The site on the ferredoxin subunit of bifunctional 3-phenylpropionate/cinnamic acid dioxygenase posed a mixed chemical problem. Made almost entirely of loops, it set nonpolar and aromatic side chains among histidines, glutamates and exposed backbone, so a binder had to cover greasy surface without stranding polar groups away from water. All structures and outcomes described here were computed, and none came from an experiment.

Target sequence: MLEVCALAELPAGERRTVAWEGTEIGVFNCDGEILAIEDVCTHDGASLGDGPLDTGACTVECPRHGALFDLRTGAALTLPAYIPVETFPVLVEDGQIKIEVE

Starting minibinder, 86 residues: MKTSDLSKEEQRIFQQLFINVLNRKQPEKNPKEKRFRKLTEEEMYEYLYEDADEIAEKFYKKTGVKLTKEDLYEILYYNVYLVKNQ

The predicted pose of the binder on its target:
Amino acid sequence: MLEVCALAELPAGERRTVAWEGTEIGVFNCDGEILAIEDVCTHDGASLGDGPLDTGACTVECPRHGALFDLRTGAALTLPAYIPVETFPVLVEDGQIKIEVE
Amino acid sequence: MKTSDLSKEEQRIFQQLFINVLNRKQPEKNPKEKRFRKLTEEEMYEYLYEDADEIAEKFYKKTGVKLTKEDLYEILYYNVYLVKNQ
Repeated sequence: MLEVCALAELPAGERRTVAWEGTEIGVFNCDGEILAIEDVCTHDGASLGDGPLDTGACTVECPRHGALFDLRTGAALTLPAYIPVETFPVLVEDGQIKIEVE
Repeated sequence: MKTSDLSKEEQRIFQQLFINVLNRKQPEKNPKEKRFRKLTEEEMYEYLYEDADEIAEKFYKKTGVKLTKEDLYEILYYNVYLVKNQ
């Protein structure tokens, strides 16, 4: 389990990145749902980092070419990406956000 | 009919159907497998043409827009171009 932060430190509409074994993982509070994806666009490897978050649709947009990804499933929703991003199970335990990593 | 004749919403719907076909036909359907690789242009066309009728049917069901076969192939060609050249 990888520790992220306290739940109170990640209010709705906010995000945080954590590093794990050379990979960036984005952790998002999408209107109360805590979701985690690999923070790398599958089209060209650009960081999803600061890309727009749509909490209504629960999507993140790659800042380079605008590919949208579903935060719940990791699915690419628009071109030029079509390969999904990895997702990570999230646990909230004793007010702490943790993610399952291999 | 060209992709630019479609509304932005219709284009997004078409892209989702397009993406679903490409992902469904890859050798590995488990997104956690690191064996997913980018498809060649030839592979994309092979998979898209195989399911072209399904794409057109679902697109009509979702949008009310009925694509002729020629329109469908033109739009598929444009979307393969986007994947390969952006």

In the starting model, the binder's first helix lay against target Leu77, Thr78, Leu79 and Tyr82, with further contacts from the other two helices, a connecting loop and the C-terminus. Each round was made from, and compared with, the best design so far, called the reference.

## Round 1: L82V

L82V, in the third helix, ranked about level with the reference and was not kept. Leucine had grazed target Leu79 and Pro80, whereas valine packed against Leu79 alone. The two aliphatic side chains appeared interchangeable here.

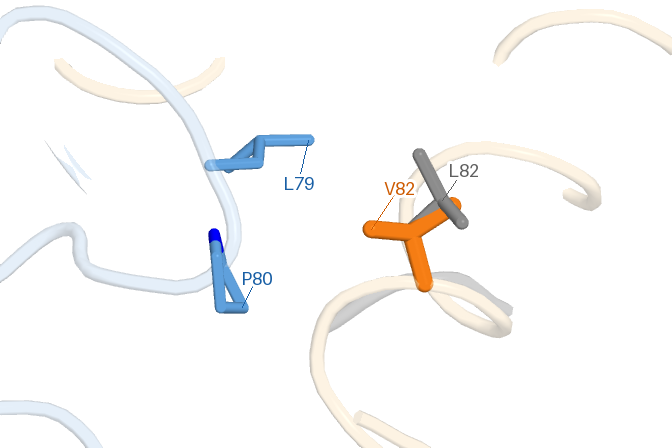
L82V beside target Leu79 and Pro80, with the old side chain gray, the new one orange and target residues blue. In every panel, a dashed line is a polar contact in that particular model; the description keeps to bonds found in a majority of the models.

## Round 2: L39I and M44R

Predicted affinity decreased sharply with L39I in the connecting loop and M44R in the second helix. Both original residues had packed against target Tyr82, and binder Leu39 had also hydrogen-bonded to it through the backbone. The variant could not be placed reliably. Branching near that backbone bond or a charge beside the ring could have been responsible, but the changes were not tested separately.

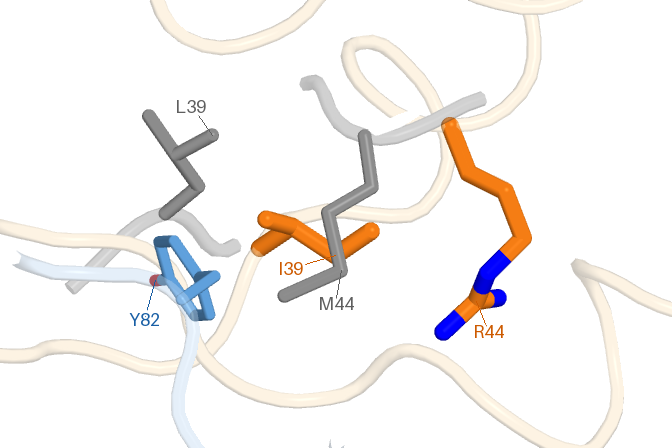
L39I and M44R near target Tyr82, with the variant laid onto the reference pose.

## Round 3: I19V

I19V, in the first helix, scored below the reference. Binder Ile19 had spanned target Thr78, Leu79 and Tyr82, and with valine the binding pose became uncertain. Being one carbon smaller, valine probably filled that space less well.

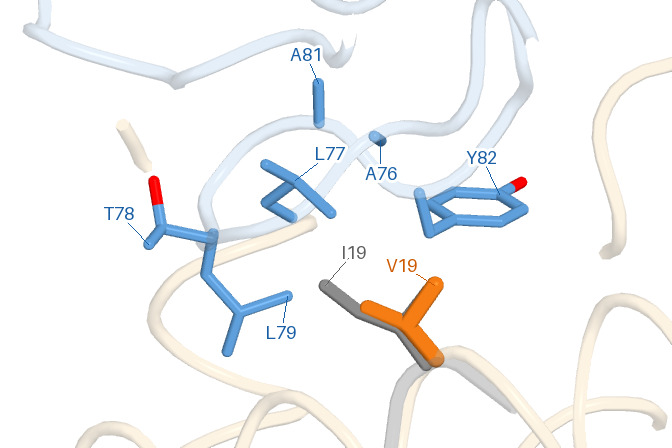
I19V among target residues including Thr78, Leu79 and Tyr82.

## Round 4: N23L

N23L, further along the first helix, was predicted to bind better and became the reference. Asparagine had hydrogen-bonded to the backbone of target Tyr82, while leucine packed against Tyr82 and Pro84. Covering these two rings was apparently worth more than a hydrogen bond that water could also supply.

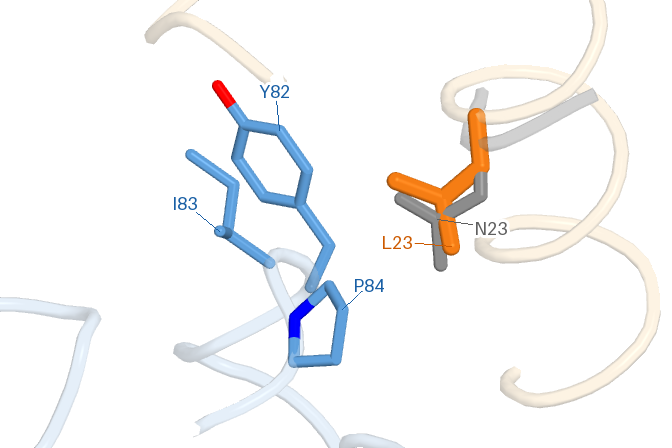
N23L beside target Tyr82, Ile83 and Pro84.

## Round 5: K38L and N79L

Together, K38L in the loop and N79L in the third helix ranked lower. Binder Lys38 had hydrogen-bonded to the backbone of target His43, and its replacement packed against His43 and Asp44 instead. Binder Asn79 had rested on target Leu79, but leucine there found no lasting partner.

The pose also shifted. Binder Gln15 moved its packing from target Leu79 to Thr78, binder Phe36 left target Ile83 and Pro84 for Thr42, and binder Gln26 reached target Tyr82. The new contacts seemingly did not repay those lost, though neither change could be blamed individually.

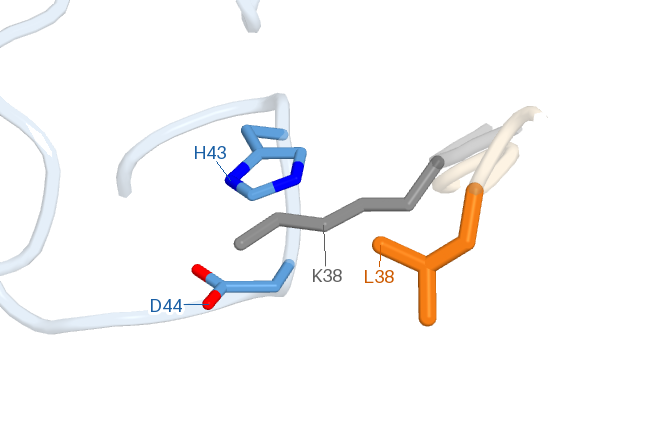
K38L beside target His43 and Asp44, with the earlier binder laid onto the new pose.

## Round 6: Q15M

Q15M, in the first helix, scored far below the reference. Glutamine had both packed against target Leu79 and hydrogen-bonded to its backbone, and the variant gave no dependable pose. Methionine has similar reach but lacks the amide, which suggested that the hydrogen bond mattered.

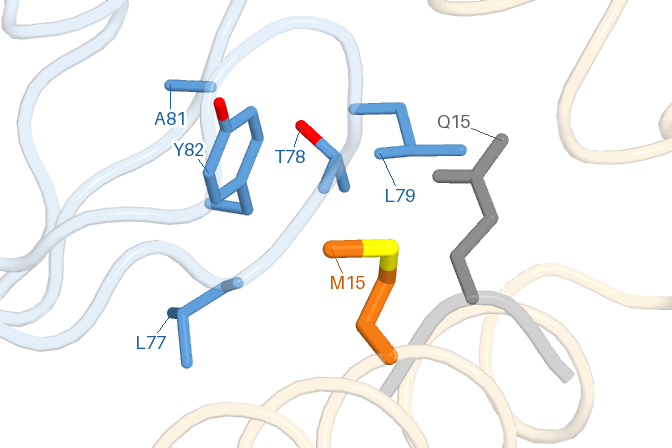
Q15M with target residues including Leu77, Thr78 and Leu79.

## Round 7: V83F

With V83F in the third helix, the design was predicted to bind much worse. Valine had sat against target Leu79 and Tyr82, whereas phenylalanine lay against His43 and Pro80. Binder Gln15 gained contact with target Thr78, but binder Gln86 lost its backbone hydrogen bond to target His43. The ring was probably too large for valine's place and disturbed the nearby C-terminus.

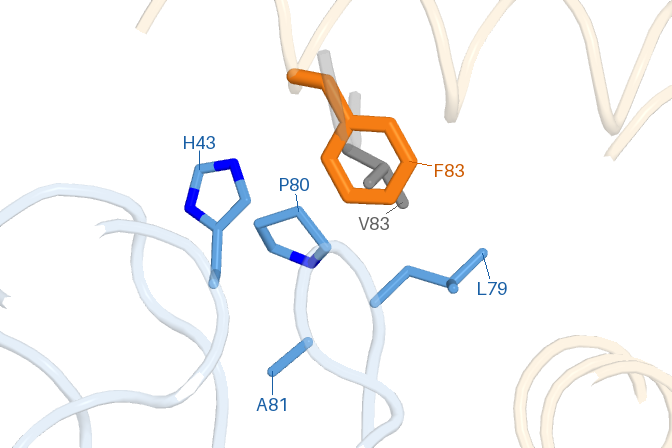
V83F near target His43, Leu79, Pro80 and Ala81, with the earlier binder laid onto the new pose.

## Round 8: L22V

The first-helix change L22V ranked far lower. Leucine had leaned on target Tyr82, and no trustworthy pose emerged with valine. The shorter side chain may have failed to reach the ring, and its beta branch is also less suited to a helix.

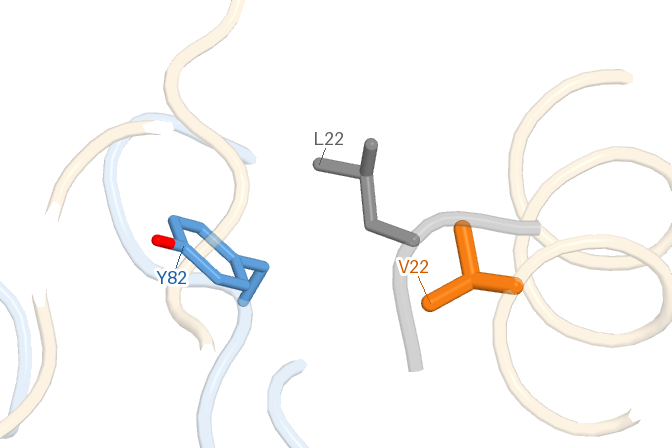
L22V beside target Tyr82, with the variant laid onto the reference pose.

## Round 9: Q16W and V83M

Combining Q16W in the first helix with V83M in the third greatly decreased predicted affinity. Binder Gln16 had only brushed target Leu77, while binder Val83 had packed against target Leu79 and Tyr82. The variant's placement was unresolved. Crowding by methionine would agree with round 7, but the bulky tryptophan could also have contributed.

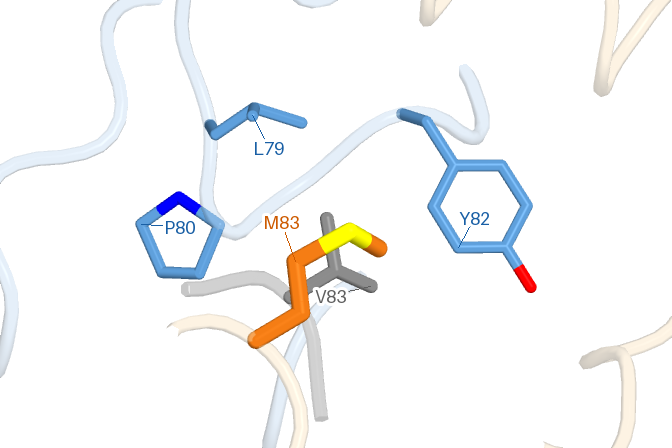
V83M beside target Leu79, Pro80 and Tyr82.

## Round 10: Q15L

Q15L was predicted to bind far worse. Like methionine, leucine could not reproduce glutamine's hydrogen bond to the backbone of target Leu79, and again the pose was uncertain. Similar results from two differently shaped nonpolar side chains strengthened the case for the amide.

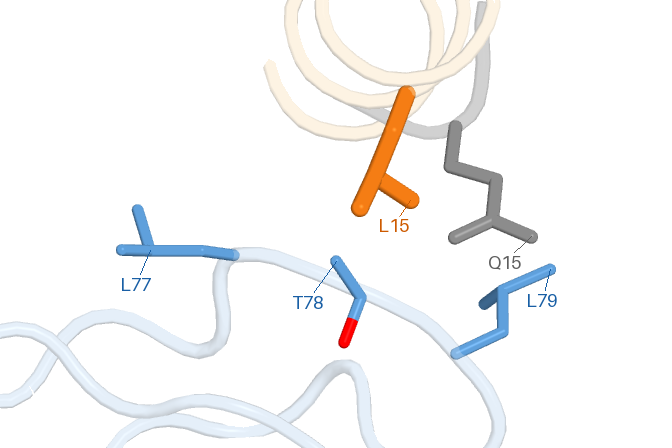
Q15L near target Leu77, Thr78 and Leu79, with the variant laid onto the reference pose.

## Round 11: K34I

K34I, in the connecting loop, scored far below the reference. Binder Lys34 had made no persistent contact with the target in that reference, and the variant could not be positioned with confidence. The contacts did not explain the loss.

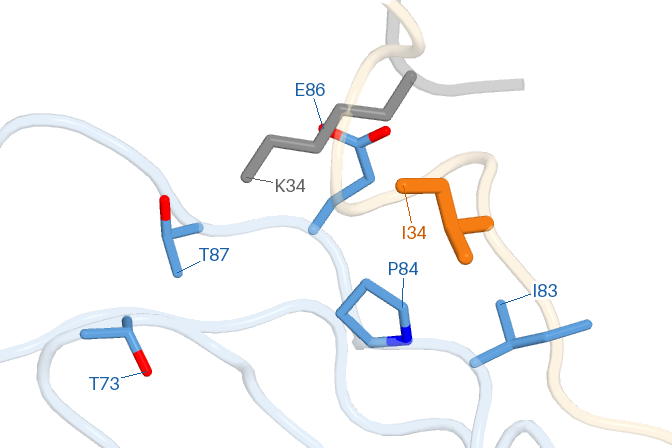
K34I near target Ile83, Pro84 and Glu86, with the variant laid onto the reference pose.

## Round 12: K34Y

K34Y also ranked far lower. Again there was no steady old contact to lose and no reliable new pose to inspect. Both replacements removed a positive charge, so longer-range attraction to this acidic target may have mattered, as may the shape of the loop.

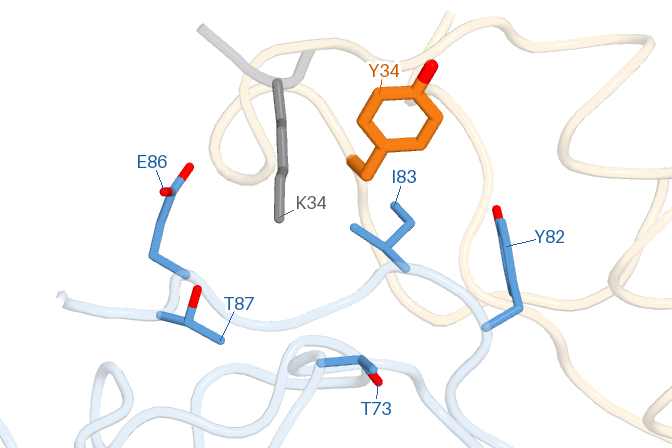
K34Y near target Tyr82, Ile83 and Glu86, with the variant laid onto the reference pose.

## Round 13: Q16R and I19E

Predicted affinity decreased steeply when Q16R and I19E entered the first helix together. Binder Gln16 had scarcely reached target Leu77, but binder Ile19 had lain across target Thr78, Leu79 and Tyr82. No clear pose remained. Burying glutamate in that largely nonpolar patch was a plausible cause, although its effect was not separated from arginine's.

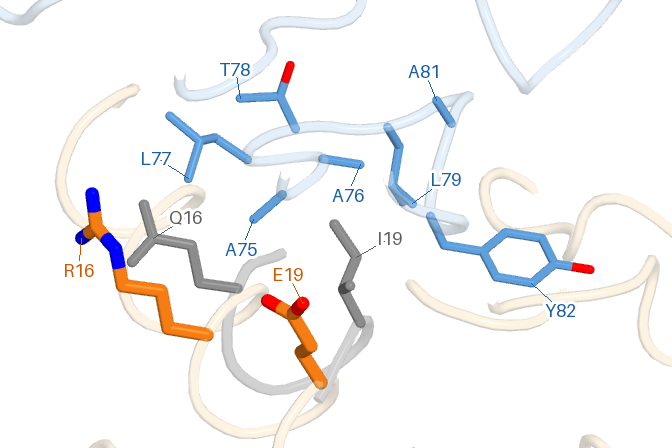
Q16R and I19E near target Leu77, Thr78, Leu79 and Tyr82, with the variant laid onto the reference pose.

## Round 14: R12I and Q86L

R12I in the first helix and Q86L at the C-terminus together scored above the reference, and both were carried forward with N23L. The partners stayed the same: isoleucine packed against target Thr78 as arginine had, and leucine kept glutamine's contacts with target His65 and Pro80. The hydrogen bond to target His43 survived, being made by the binder's backbone. Nonpolar side chains may have covered these surfaces at a smaller cost in shed water, but neither change could be credited alone.

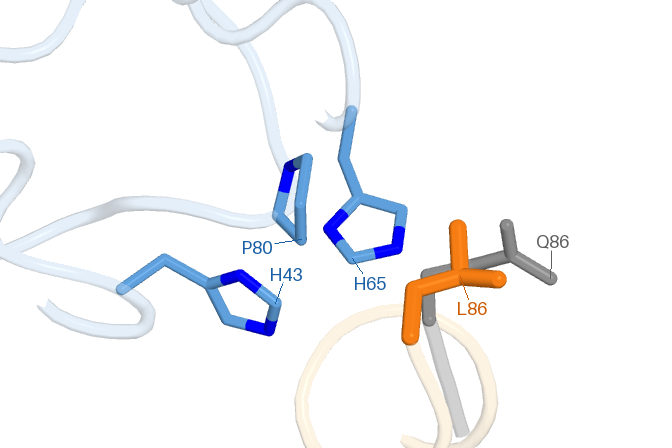
Q86L beside target His43, His65 and Pro80.

## Round 15: K38H

The loop change K38H was predicted to bind much worse. Lysine had hydrogen-bonded to the backbone of target His43 and packed against target Ile83, and the variant had no well-defined pose. Histidine, shorter and mostly neutral, probably could not match lysine's reach or charge.

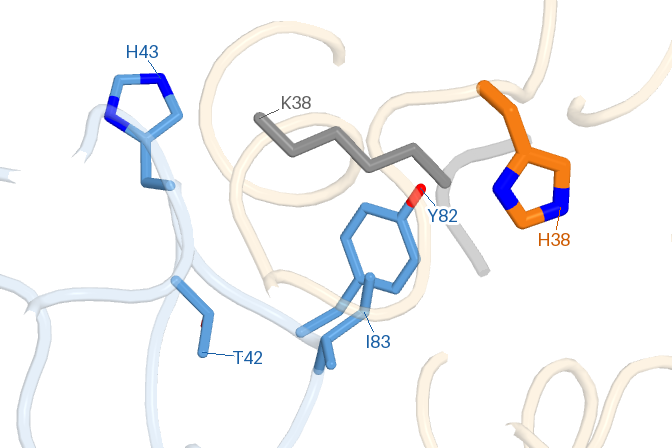
K38H near target Thr42, His43, Tyr82 and Ile83, with the variant laid onto the reference pose.

## Round 16: L86I

L86I increased predicted affinity and became the reference. Isoleucine retained the backbone hydrogen bond to target His43 and the packing against His65, but gave up leucine's contact with Pro80. Its shape may have suited the chain end better, though the contacts alone did not account for the gain.

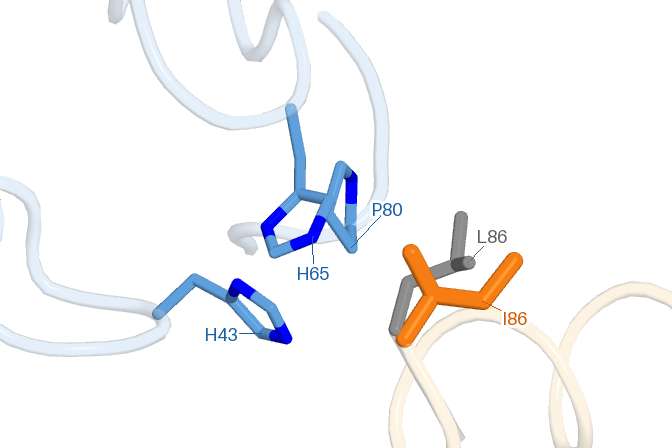
L86I beside target His43, His65 and Pro80.

## Round 17: R37F

R37F, in the connecting loop, ranked far lower. Arginine and phenylalanine both merely skimmed target Tyr82 and Ile83, so the contacts offered no explanation. As at binder positions 34 and 38, the lost positive charge may have played a part.

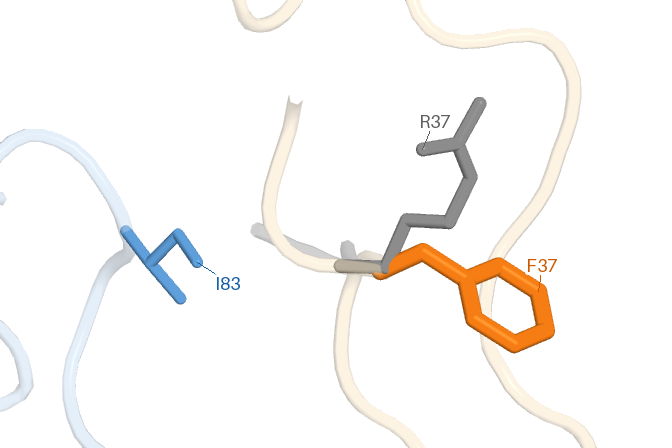
R37F beside target Ile83.

## The final design and what the target favored

The best design came from round 16 and carried R12I, N23L and Q86I relative to the start. It ranked far higher than the starting design, and its interface was predicted with confidence.

Final sequence: MKTSDLSKEEQIIFQQLFINVLLRKQPEKNPKEKRFRKLTEEEMYEYLYEDADEIAEKFYKKTGVKLTKEDLYEILYYNVYLVKNI

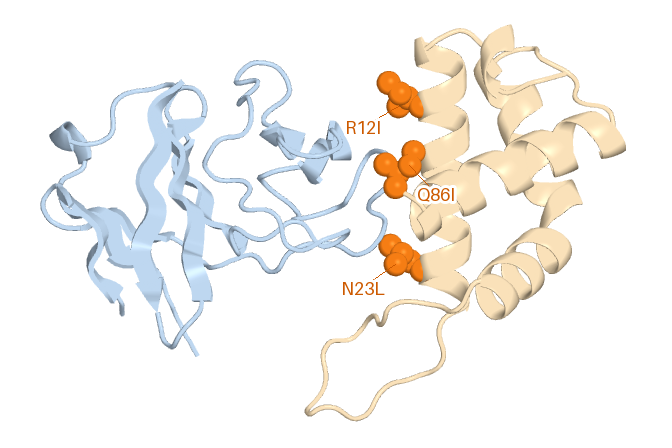
The final complex, with the target pale blue, the binder pale orange and side chains that differ from the start as orange spheres.

The predictions favored closely fitted, mostly nonpolar packing around target Leu79 and Tyr82. Binder Ile19 and Val83 touched both, binder Phe18 and Asn79 met the leucine, and binder Leu22, Leu23, Leu39 and Met44 surrounded the tyrosine. At the edges, aliphatic residues were preferred: leucine at binder position 23, isoleucine at 86 and, less certainly because it was never tested alone, isoleucine at 12.

The favored polar residues were binder Gln15 and Lys38, which hydrogen-bonded to the backbone of target Leu79 and His43 respectively, along with binder Lys34 and Arg37. In the final model, Lys34 formed a salt bridge with target Glu38. The predictions argued against making binder position 15 nonpolar, removing the loop's positive charges, shortening positions 19 or 22, or enlarging position 83. On the weaker evidence of paired changes, they also favored keeping charge out of binder positions 19 and 44, beside target Tyr82.